Student: One tyrosine stands out in this site: an aromatic ring on a helical surface otherwise crowded with acids, lysines and greasy side chains. The target is ATP synthase subunit E from Anaerococcus, possibly just one domain of it. The binder is an 81-residue minibinder made of three helices.
Target sequence: MLDLSAKISSFRKMVWSNEKRKSEKELYDSTDFSSKTLNEIKDNLDKNYKLYIEKRKEFANARKNEKIANISQNKKTSYNKFKESLLDELIEEIKDELKNYSNTNEYKKKLAIKANEIYKNLSENDNDLILCVKKSDQELFDFKTEEMDDSKIGGFIIKNKDFTYQYDYSLEKKLDNYKYEIGSKFYKIISDEFEKEMEDKNDSNN
Starting binder: GDELEKEEVKKAFDAAAKKAREAVPEIKKEIDAMGIDDLEEKMRIFKRLLRASTSDPEVNLLAILYFLRILMAEKIAKEFQ

Structure prediction before any mutation:
Amino acid sequence: MLDLSAKISSFRKMVWSNEKRKSEKELYDSTDFSSKTLNEIKDNLDKNYKLYIEKRKEFANARKNEKIANISQNKKTSYNKFKESLLDELIEEIKDELKNYSNTNEYKKKLAIKANEIYKNLSENDNDLILCVKKSDQELFDFKTEEMDDSKIGGFIIKNKDFTYQYDYSLEKKLDNYKYEIGSKFYKIISDEFEKEMEDKNDSNN
Amino acid sequence: GDELEKEEVKKAFDAAAKKAREAVPEIKKEIDAMGIDDLEEKMRIFKRLLRASTSDPEVNLLAILYFLRILMAEKIAKEFQ
């Protein structure tokens, strides 16, 4: 997060030259009057020039500060987008780990036990329930099941025949339930392991 | 200019990510042998062991995130029970 961190005019000469030439032609008529009038013109031109220069410096400083602020905001926006892309990659990698787990024999044994248990418990008071699993998992059950889409990670869904309600025990649903916790731990790691060290370095360099 | 800087950043990131993936399995094996169930305690011990083996802050950050990935996947899979 390191920084990324700098313009004439003959205008005054022209105005002064024109005023001086006009005053010089009139000056030959009165020495004391002409000298006092010339000094007043000079003082006004110097005052106006100093004000102009001061305003130009204020404008240039303000423009410089605006450019610095815009650059800083662009870097912050790019950094936040980079962090979001890292979190998205983390979530996709967790999804891939769960998909690999769903192909193991350990998973299939636990799926069969858990899905049967929940299906039986729910079916005690509702005879209208259908167990949905991946096609490759249907062989684990002695009763009729329906197929989940093959793009699903795994787990099971229990739905009624009319499809008006369902109980979602899919691995995708469980991942969704943990996305906030994953995000919270991700941003805490970024804060603790990177941003605090950057903040401490900036403070010590001040 | 920008395309060269972008390519150099990507190469450095990929190298750090490779080193991070190489560091995690041995440390995870040690933590698994300790029998610790608490995710936050596993993370704390992982950070300590990681810093003893490498001082590169980019590798450290990526390795910690990689370990979080593994722990969260295991946690979600356990709740399937």
Which residue is that tyrosine, and what meets it?

Tutor: It is the target's Tyr178. In the starting model, four residues on the binder's third helix gather around it: Met72, Lys75, Ile76 and Glu79, with Glu79 also hydrogen bonding to it. Further along the same helix, Phe80 sits among the target's Tyr107, Leu111, Gly155, Leu171 and Lys174. Toward the other end, Leu61, Ile64, Leu65 and Leu68 cover the target's Ile189 and its neighbors. Arg69 pairs with the target's Glu93 and Glu97, while Lys47 and Arg51, on the binder's second helix, pair with the target's Glu193. Structures and outcomes alike are computed, not measured: each effect on binding is a judgement drawn from how a structure prediction model rated the interface.

Student: Then the start is the current lead. The first variant is Met72Phe, on the third helix beside Tyr178. What does it do?

Tutor: It leaves computed binding about where it was, so Met72 stays. Methionine touches the target's Tyr178, Glu181 and Ile182. Phenylalanine keeps all three and adds Lys185. Both side chains are large and apolar, which probably explains why the exchange is tolerated.

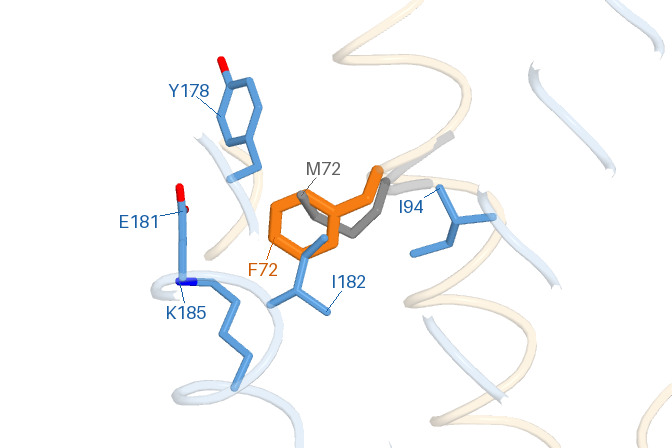
Close-up of Met72Phe, with the old side chain in gray, the new one in orange and the target's Ile94, Tyr178, Glu181, Ile182 and Lys185 in blue. The close-ups each come from a single predicted structure, whose polar contacts are dashed; some don't hold up in repeat predictions, and the text doesn't count them.

Student: The next variant has two swaps on that helix, Leu68Met and Met72His. Leu68 lies against the target's Lys185 and Ile189. How does the pair fare?

Tutor: It comes out behind the current lead in the prediction, and neither swap is kept. Met68 still reaches Ile189 but trades Lys185 for Glu193. His72 loses Tyr178, Glu181 and Ile182 and rests on Ile189 instead, in a binding pose that has changed. Histidine is more polar than methionine, so it may suit the greasy part of this surface less well. That is an inference, and the two swaps can't be separated here.

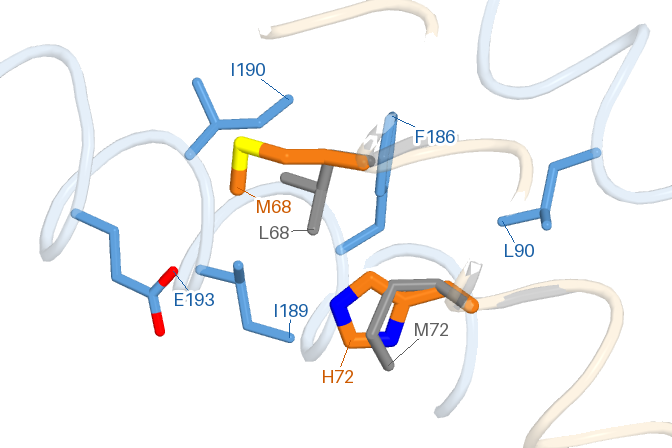
Close-up of Leu68Met and Met72His, with the old binder laid onto the new pose and the target's Leu90, Phe186, Ile189, Ile190 and Glu193 shown.

Student: Now Lys47His and Ile70Lys together. Lys47 forms a salt bridge with the target's Glu193, and Ile70 makes only slight contact with Glu97. What happens?

Tutor: The modelled interaction gets weaker, and the current lead stands. His47 stays beside Glu193 but offers a hydrogen bond where lysine had a salt bridge. Lys70 gains a salt bridge with Glu97, while Met72 loses its contact with Glu181. One plausible reading is that histidine, often uncharged, answers Glu193 less firmly than lysine does. Still, the result belongs to the pair.

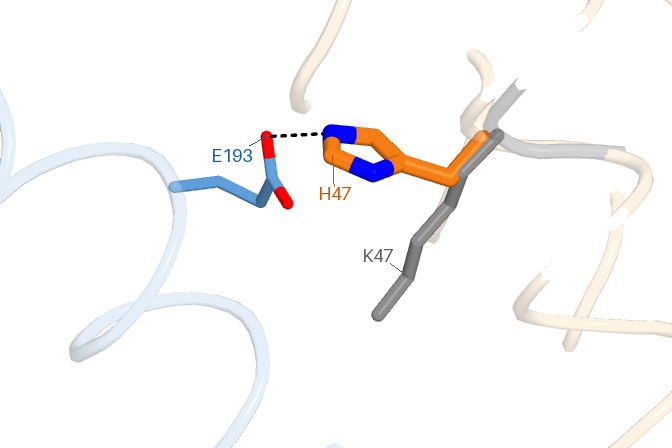
Close-up of Lys47His beside the target's Glu193.

Student: The following variant pairs Phe13Tyr, on the first helix, with Met43Phe, on the second. Both positions are at the margin of the interface. Does it matter?

Tutor: Hardly: predicted affinity is essentially unchanged, and neither swap is carried forward. Phe13 grazes the target's Leu86, and Tyr13 grazes Leu86 and Glu89. Position 43 has the same light contact with Ile189 before and after. Elsewhere, Leu68 picks up Phe186. Both swaps keep an aromatic or apolar character where contact is thin, which may be why so little changes.

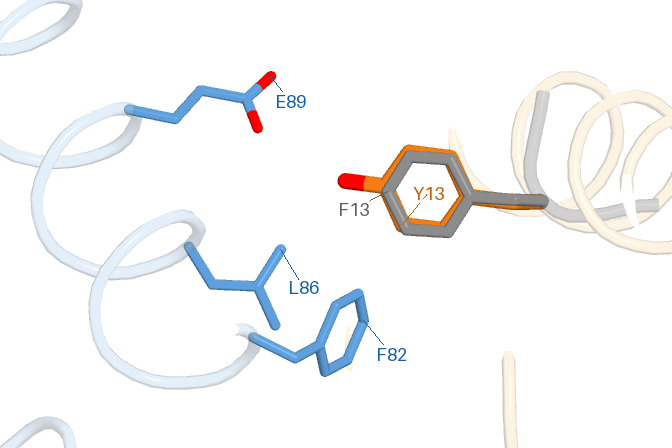
Close-up of Phe13Tyr with the target's Phe82, Leu86 and Glu89.

Student: Next come Leu68Lys and Phe80Glu. The second replaces the aromatic ring that touches five target residues. What does the prediction say?

Tutor: It calls the variant about level with the current lead, which stays as it was. Lys68 keeps Ile189 and gains a salt bridge with Glu193, whereas Glu80 holds none of phenylalanine's five contacts. The pose shifts too. Lysine's new charge pairing might offset part of the loss, but these contacts alone don't settle it.

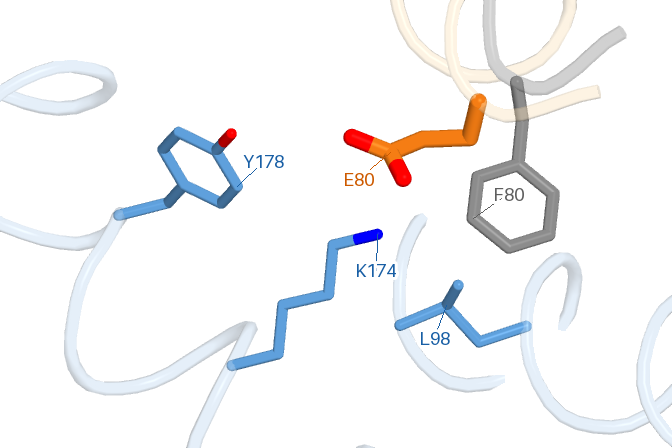
Close-up of Phe80Glu, with the old binder laid onto the new pose and the target's Leu98, Lys174 and Tyr178 shown.

Student: Two arginines arrive in the next variant: Ala73Arg and Glu79Arg. Ala73 sits against the target's Glu97, and Glu79 is one of the residues around Tyr178. Where does that land?

Tutor: Far behind the current lead in the prediction, so both swaps are dropped. The contact list alone would not suggest it. Arg73 gains salt bridges with Glu93 and Glu97 and also touches Leu90, and Arg79 keeps both the hydrogen bond and the packing at Tyr178. But the pose moves. Arginine is much bulkier than alanine, so crowding at position 73 is a possible cause, though the two swaps were not tried apart.

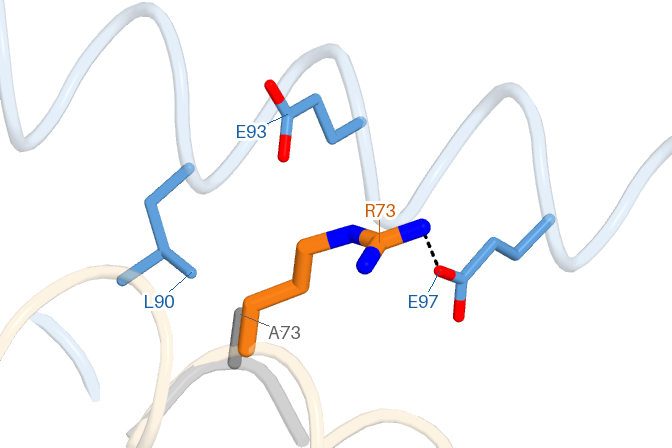
Close-up of Ala73Arg, with the old binder laid onto the new pose and the target's Leu90, Glu93 and Glu97 shown.

Student: Met43Arg comes by itself. Methionine there only brushes the target's Ile189. Can such a marginal position matter?

Tutor: In the prediction it matters a great deal: computed binding goes down sharply, and Met43 remains. Arg43 still only brushes Ile189, and Leu39 loses its contact with Lys185. The likely problem is a charged side chain placed next to an apolar one. That fits the earlier variant in which phenylalanine at 43, alongside another swap, did no evident harm.

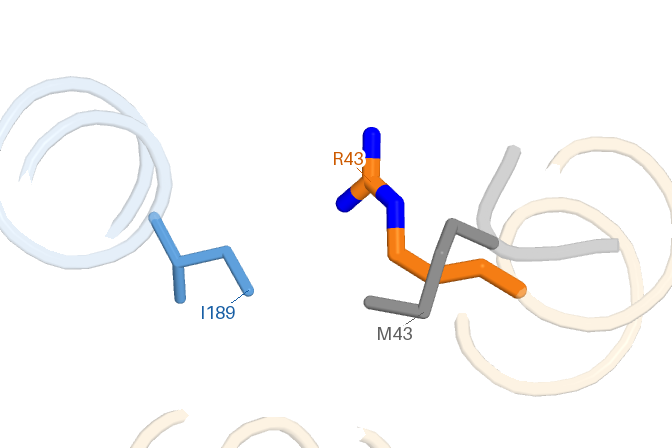
Close-up of Met43Arg with the target's Ile189.

Student: The next variant joins Glu40Ala to Ile70Phe. Glu40, on the second helix, has a salt bridge with the target's Lys185. What is the effect?

Tutor: No real change in the modelled interaction, and the current lead keeps both original residues. Ala40 gives up the salt bridge, while Phe70 settles against Glu97. Around them, Phe13 gains Phe82, Leu61 gains Ile189 and Met72 gains Ile94; Leu39 loses Lys185, and Arg69 loses Leu90 and Ile94. The gains and losses may roughly balance, but the pair hides what each swap does.

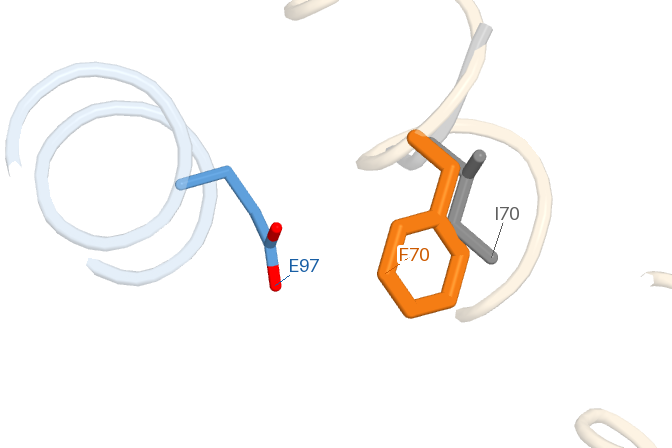
Close-up of Ile70Phe with the target's Glu97.

Student: Phe80 returns, this time alone, as Phe80Asn. What becomes of its pocket?

Tutor: The contacts mostly vanish, yet the variant is predicted to bind about as well as the current lead, and Phe80 stays. Asn80 makes only slight contact with Lys114 and Lys174, in place of Tyr107, Leu111, Gly155, Leu171 and Lys174. Asparagine is smaller and polar, so a penalty would be easy to expect. The contacts don't explain why none appears.

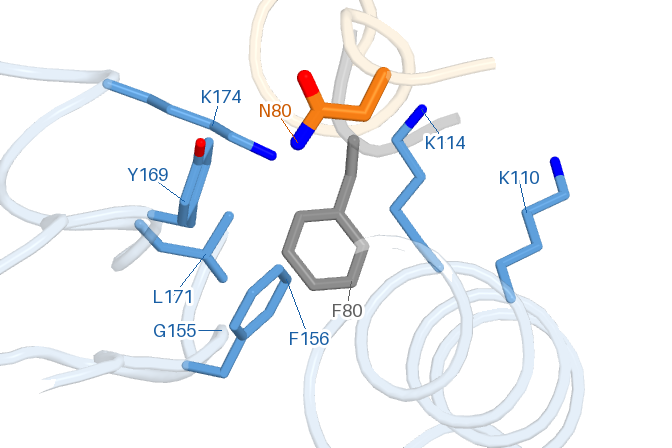
Close-up of Phe80Asn with the target's Lys110, Lys114, Gly155, Phe156, Tyr169, Leu171 and Lys174.

Student: Phe13Ile is next, back on the first helix, where phenylalanine lightly meets the target's Leu86. Better, worse or neither?

Tutor: Neither; expected affinity holds roughly steady, and Phe13 is retained. Ile13 no longer reaches the target at all, while Phe80 gains a contact with Lys110. The original touch was so slight that losing it probably costs little.

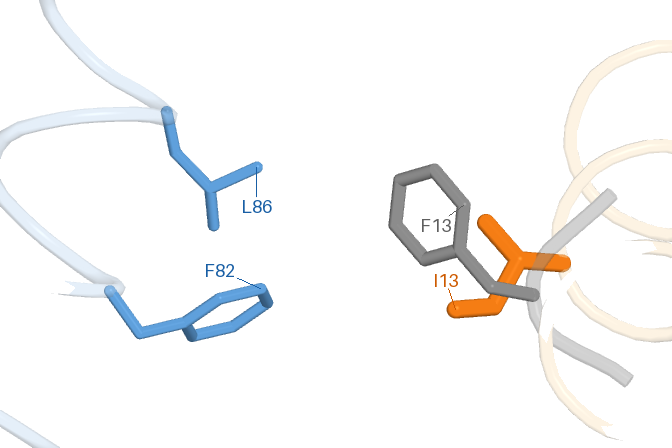
Close-up of Phe13Ile with the target's Phe82 and Leu86.

Student: Lys47 is now changed alone, to phenylalanine: Lys47Phe. What follows at Glu193?

Tutor: A large drop in computed binding, and lysine stays in the current lead. The salt bridge with Glu193 goes, and the model no longer places the binder with any confidence, so contacts for Phe47 can't be read reliably. The likeliest reason is charge: an apolar ring cannot answer an acid as lysine does.

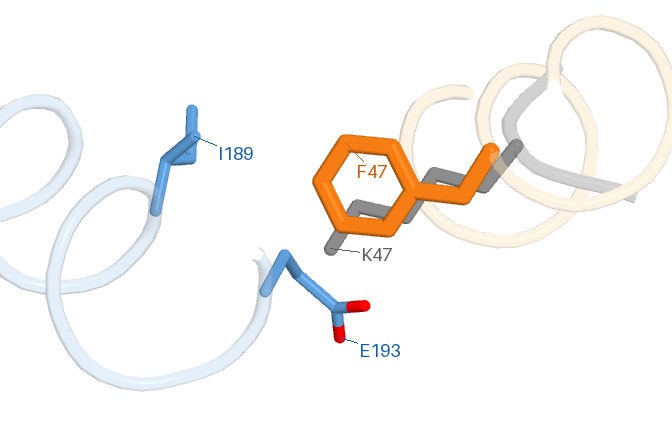
Close-up of Lys47Phe with the target's Ile189 and Glu193.

Student: Position 40 comes up again, as Glu40Asp. It is still an acid, but one carbon shorter, facing the target's Lys185. Does the length count?

Tutor: This variant comes out ahead in the prediction, so Asp40 joins the current lead. The salt bridge with Lys185 is there before and after, and no other contact is listed as changing. The shorter side chain may simply fit better, but the contacts don't show why.

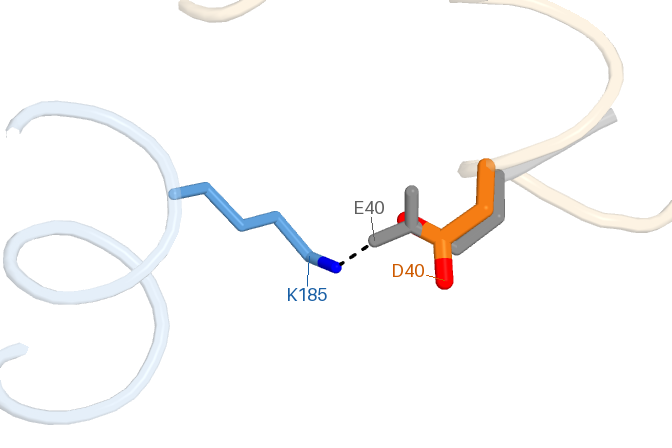
Close-up of Glu40Asp with the target's Lys185.

Student: With Asp40 in place, Arg69Glu reverses a charge. Arg69 lies among the target's Leu90, Glu93, Ile94 and Glu97 and pairs with both acids. What results?

Tutor: Roughly a tie with the current lead, so Arg69 is kept. Glu69 still touches Leu90, Glu93 and Ile94, but its negative charge now sits close to Glu93 and Glu97. Like charges repel, which would argue for a loss. The prediction shows none, and the contacts leave that unexplained.

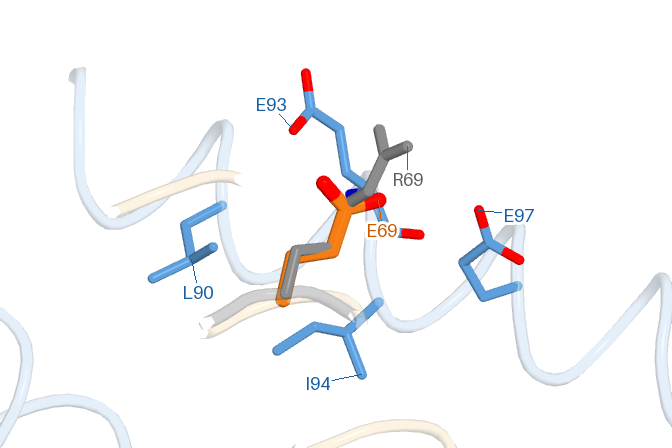
Close-up of Arg69Glu with the target's Leu90, Glu93, Ile94 and Glu97.

Student: The next variant makes two swaps on the third helix, Ile64Arg and Arg69Lys. Ile64 touches the target's Ile189 and Glu193. How do they do together?

Tutor: Together they are expected to enhance affinity over the current lead, and both are carried forward. Arg64 keeps Ile189 and Glu193 and adds salt bridges with Asp192 and Glu193. Lys69 holds on to Glu93, Ile94 and Glu97 but pairs only with Glu97. Nearby, Lys47 gains a salt bridge with Asp192, and Leu61 gains Glu193. The extra positive charge beside two acids is a reasonable explanation, but no variant separates the two swaps.

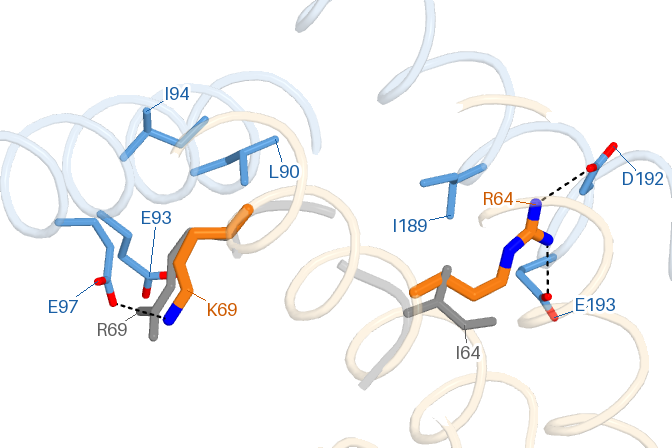
Close-up of Ile64Arg and Arg69Lys with the target's Leu90, Glu93, Ile94, Glu97, Ile189, Asp192 and Glu193.

Student: So the current lead has Asp40, Arg64 and Lys69. Now Leu39Asn is combined with Lys69Arg, which restores the arginine. What changes?

Tutor: The contacts change a lot, the predicted strength very little, and the current lead stands. Asn39 loses leucine's contact with Lys185. In a different pose, Arg69 lies near Leu86, Glu89, Leu90 and Phe186 and pairs with Glu89 rather than Glu97. Since arginine and lysine are both positive, either can find an acid here, which may soften the effect.

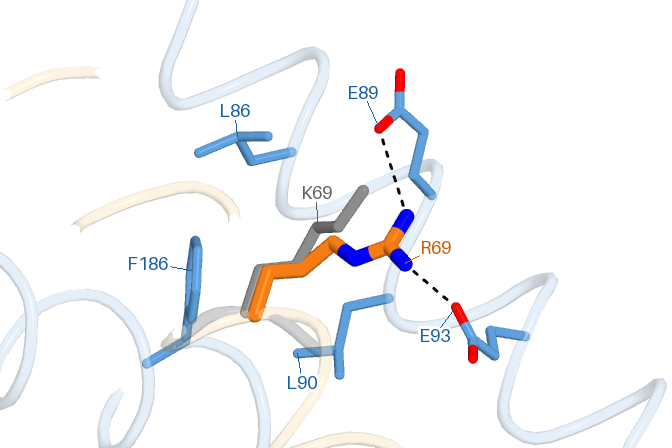
Close-up of Lys69Arg, with the old binder laid onto the new pose and the target's Leu86, Glu89, Leu90, Glu93 and Phe186 shown.

Student: Then Leu65Met with Gln81Arg. Leu65 covers the target's Phe186 and Ile189, and Gln81, at the chain's end, touches Lys110. What is the verdict?

Tutor: Computed binding is about equal to the current lead's, so neither swap is adopted. The pose differs again: Met65 meets Phe82 and Ile190, and Arg81 moves from Lys110 to Tyr101. Methionine is apolar like leucine, so it can plausibly find other greasy partners.

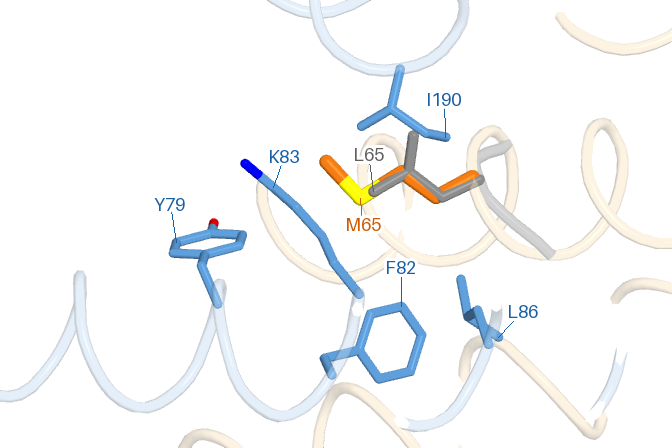
Close-up of Leu65Met, with the old binder laid onto the new pose and the target's Tyr79, Phe82, Lys83, Leu86 and Ile190 shown.

Student: Val9Ala is on the first helix, where valine has no contact with the target. Does trimming it do anything?

Tutor: Nothing appreciable in the prediction, and Val9 stays. Alanine makes no contact either, so the flat result is probably just what a small apolar change away from the interface would give.

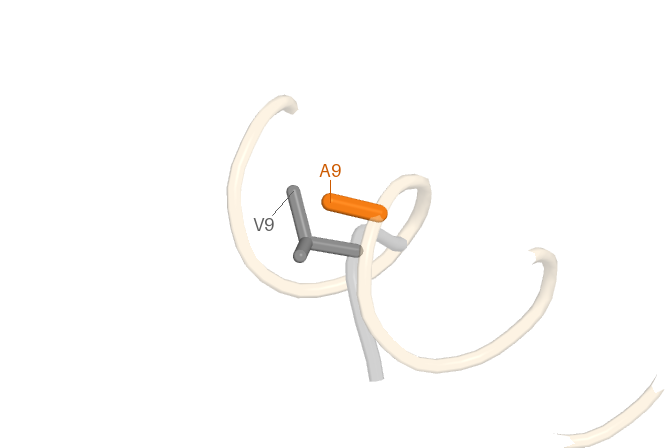
Close-up of Val9Ala, where no target residue is close enough to be drawn.

Student: Which design is the overall best, then?

Tutor: The one carrying Glu40Asp, Ile64Arg and Arg69Lys. It is predicted to bind better than the start, and its interface is modelled with confidence, though whether it really binds is unknown.
Final binder: GDELEKEEVKKAFDAAAKKAREAVPEIKKEIDAMGIDDLDEKMRIFKRLLRASTSDPEVNLLARLYFLKILMAEKIAKEFQ

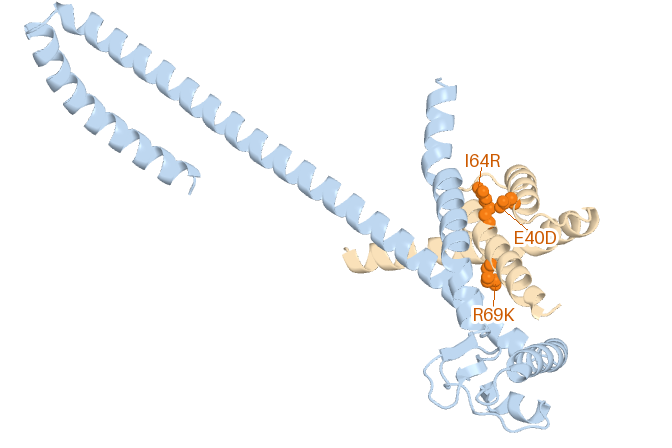
The whole final complex, with the target in pale blue, the binder in pale orange and the side chains that differ from the start as orange spheres.

Student: What does this target want from a binder?

Tutor: The predictions favor a third helix that is greasy where it meets the target's Ile189, Tyr178 and Leu175, with charges at its edges. Leu61, Leu65, Leu68, Met72 and Ile76 supply the apolar face. At 72, phenylalanine is tolerated; histidine appears only in a pair that does worse.

Positive charge belongs opposite the target's Asp192 and Glu193. Lys47 is the clearest case: phenylalanine there is sharply worse, and histidine is part of a losing pair. Arg51 also pairs with Glu193, though it was never varied, and Arg64 arrives in a winning pair whose credit can't be divided. At 40, facing Lys185, aspartate is favored over glutamate, though alanine, tried with another swap, brought no clear loss.

Some positions are less decisive than their contacts suggest. Phe80 touches much, yet asparagine is predicted to do about as well. Position 69 accepts lysine, arginine and even glutamate without a clear penalty, so its charge pairing is weak evidence of need.

What to avoid is arginine at 43, where an apolar side chain suits Ile189 better, and an apolar ring at 47. Be wary, too, of arginines at 73 and 79 together: new salt bridges did not rescue that variant, and which swap does the damage remains open.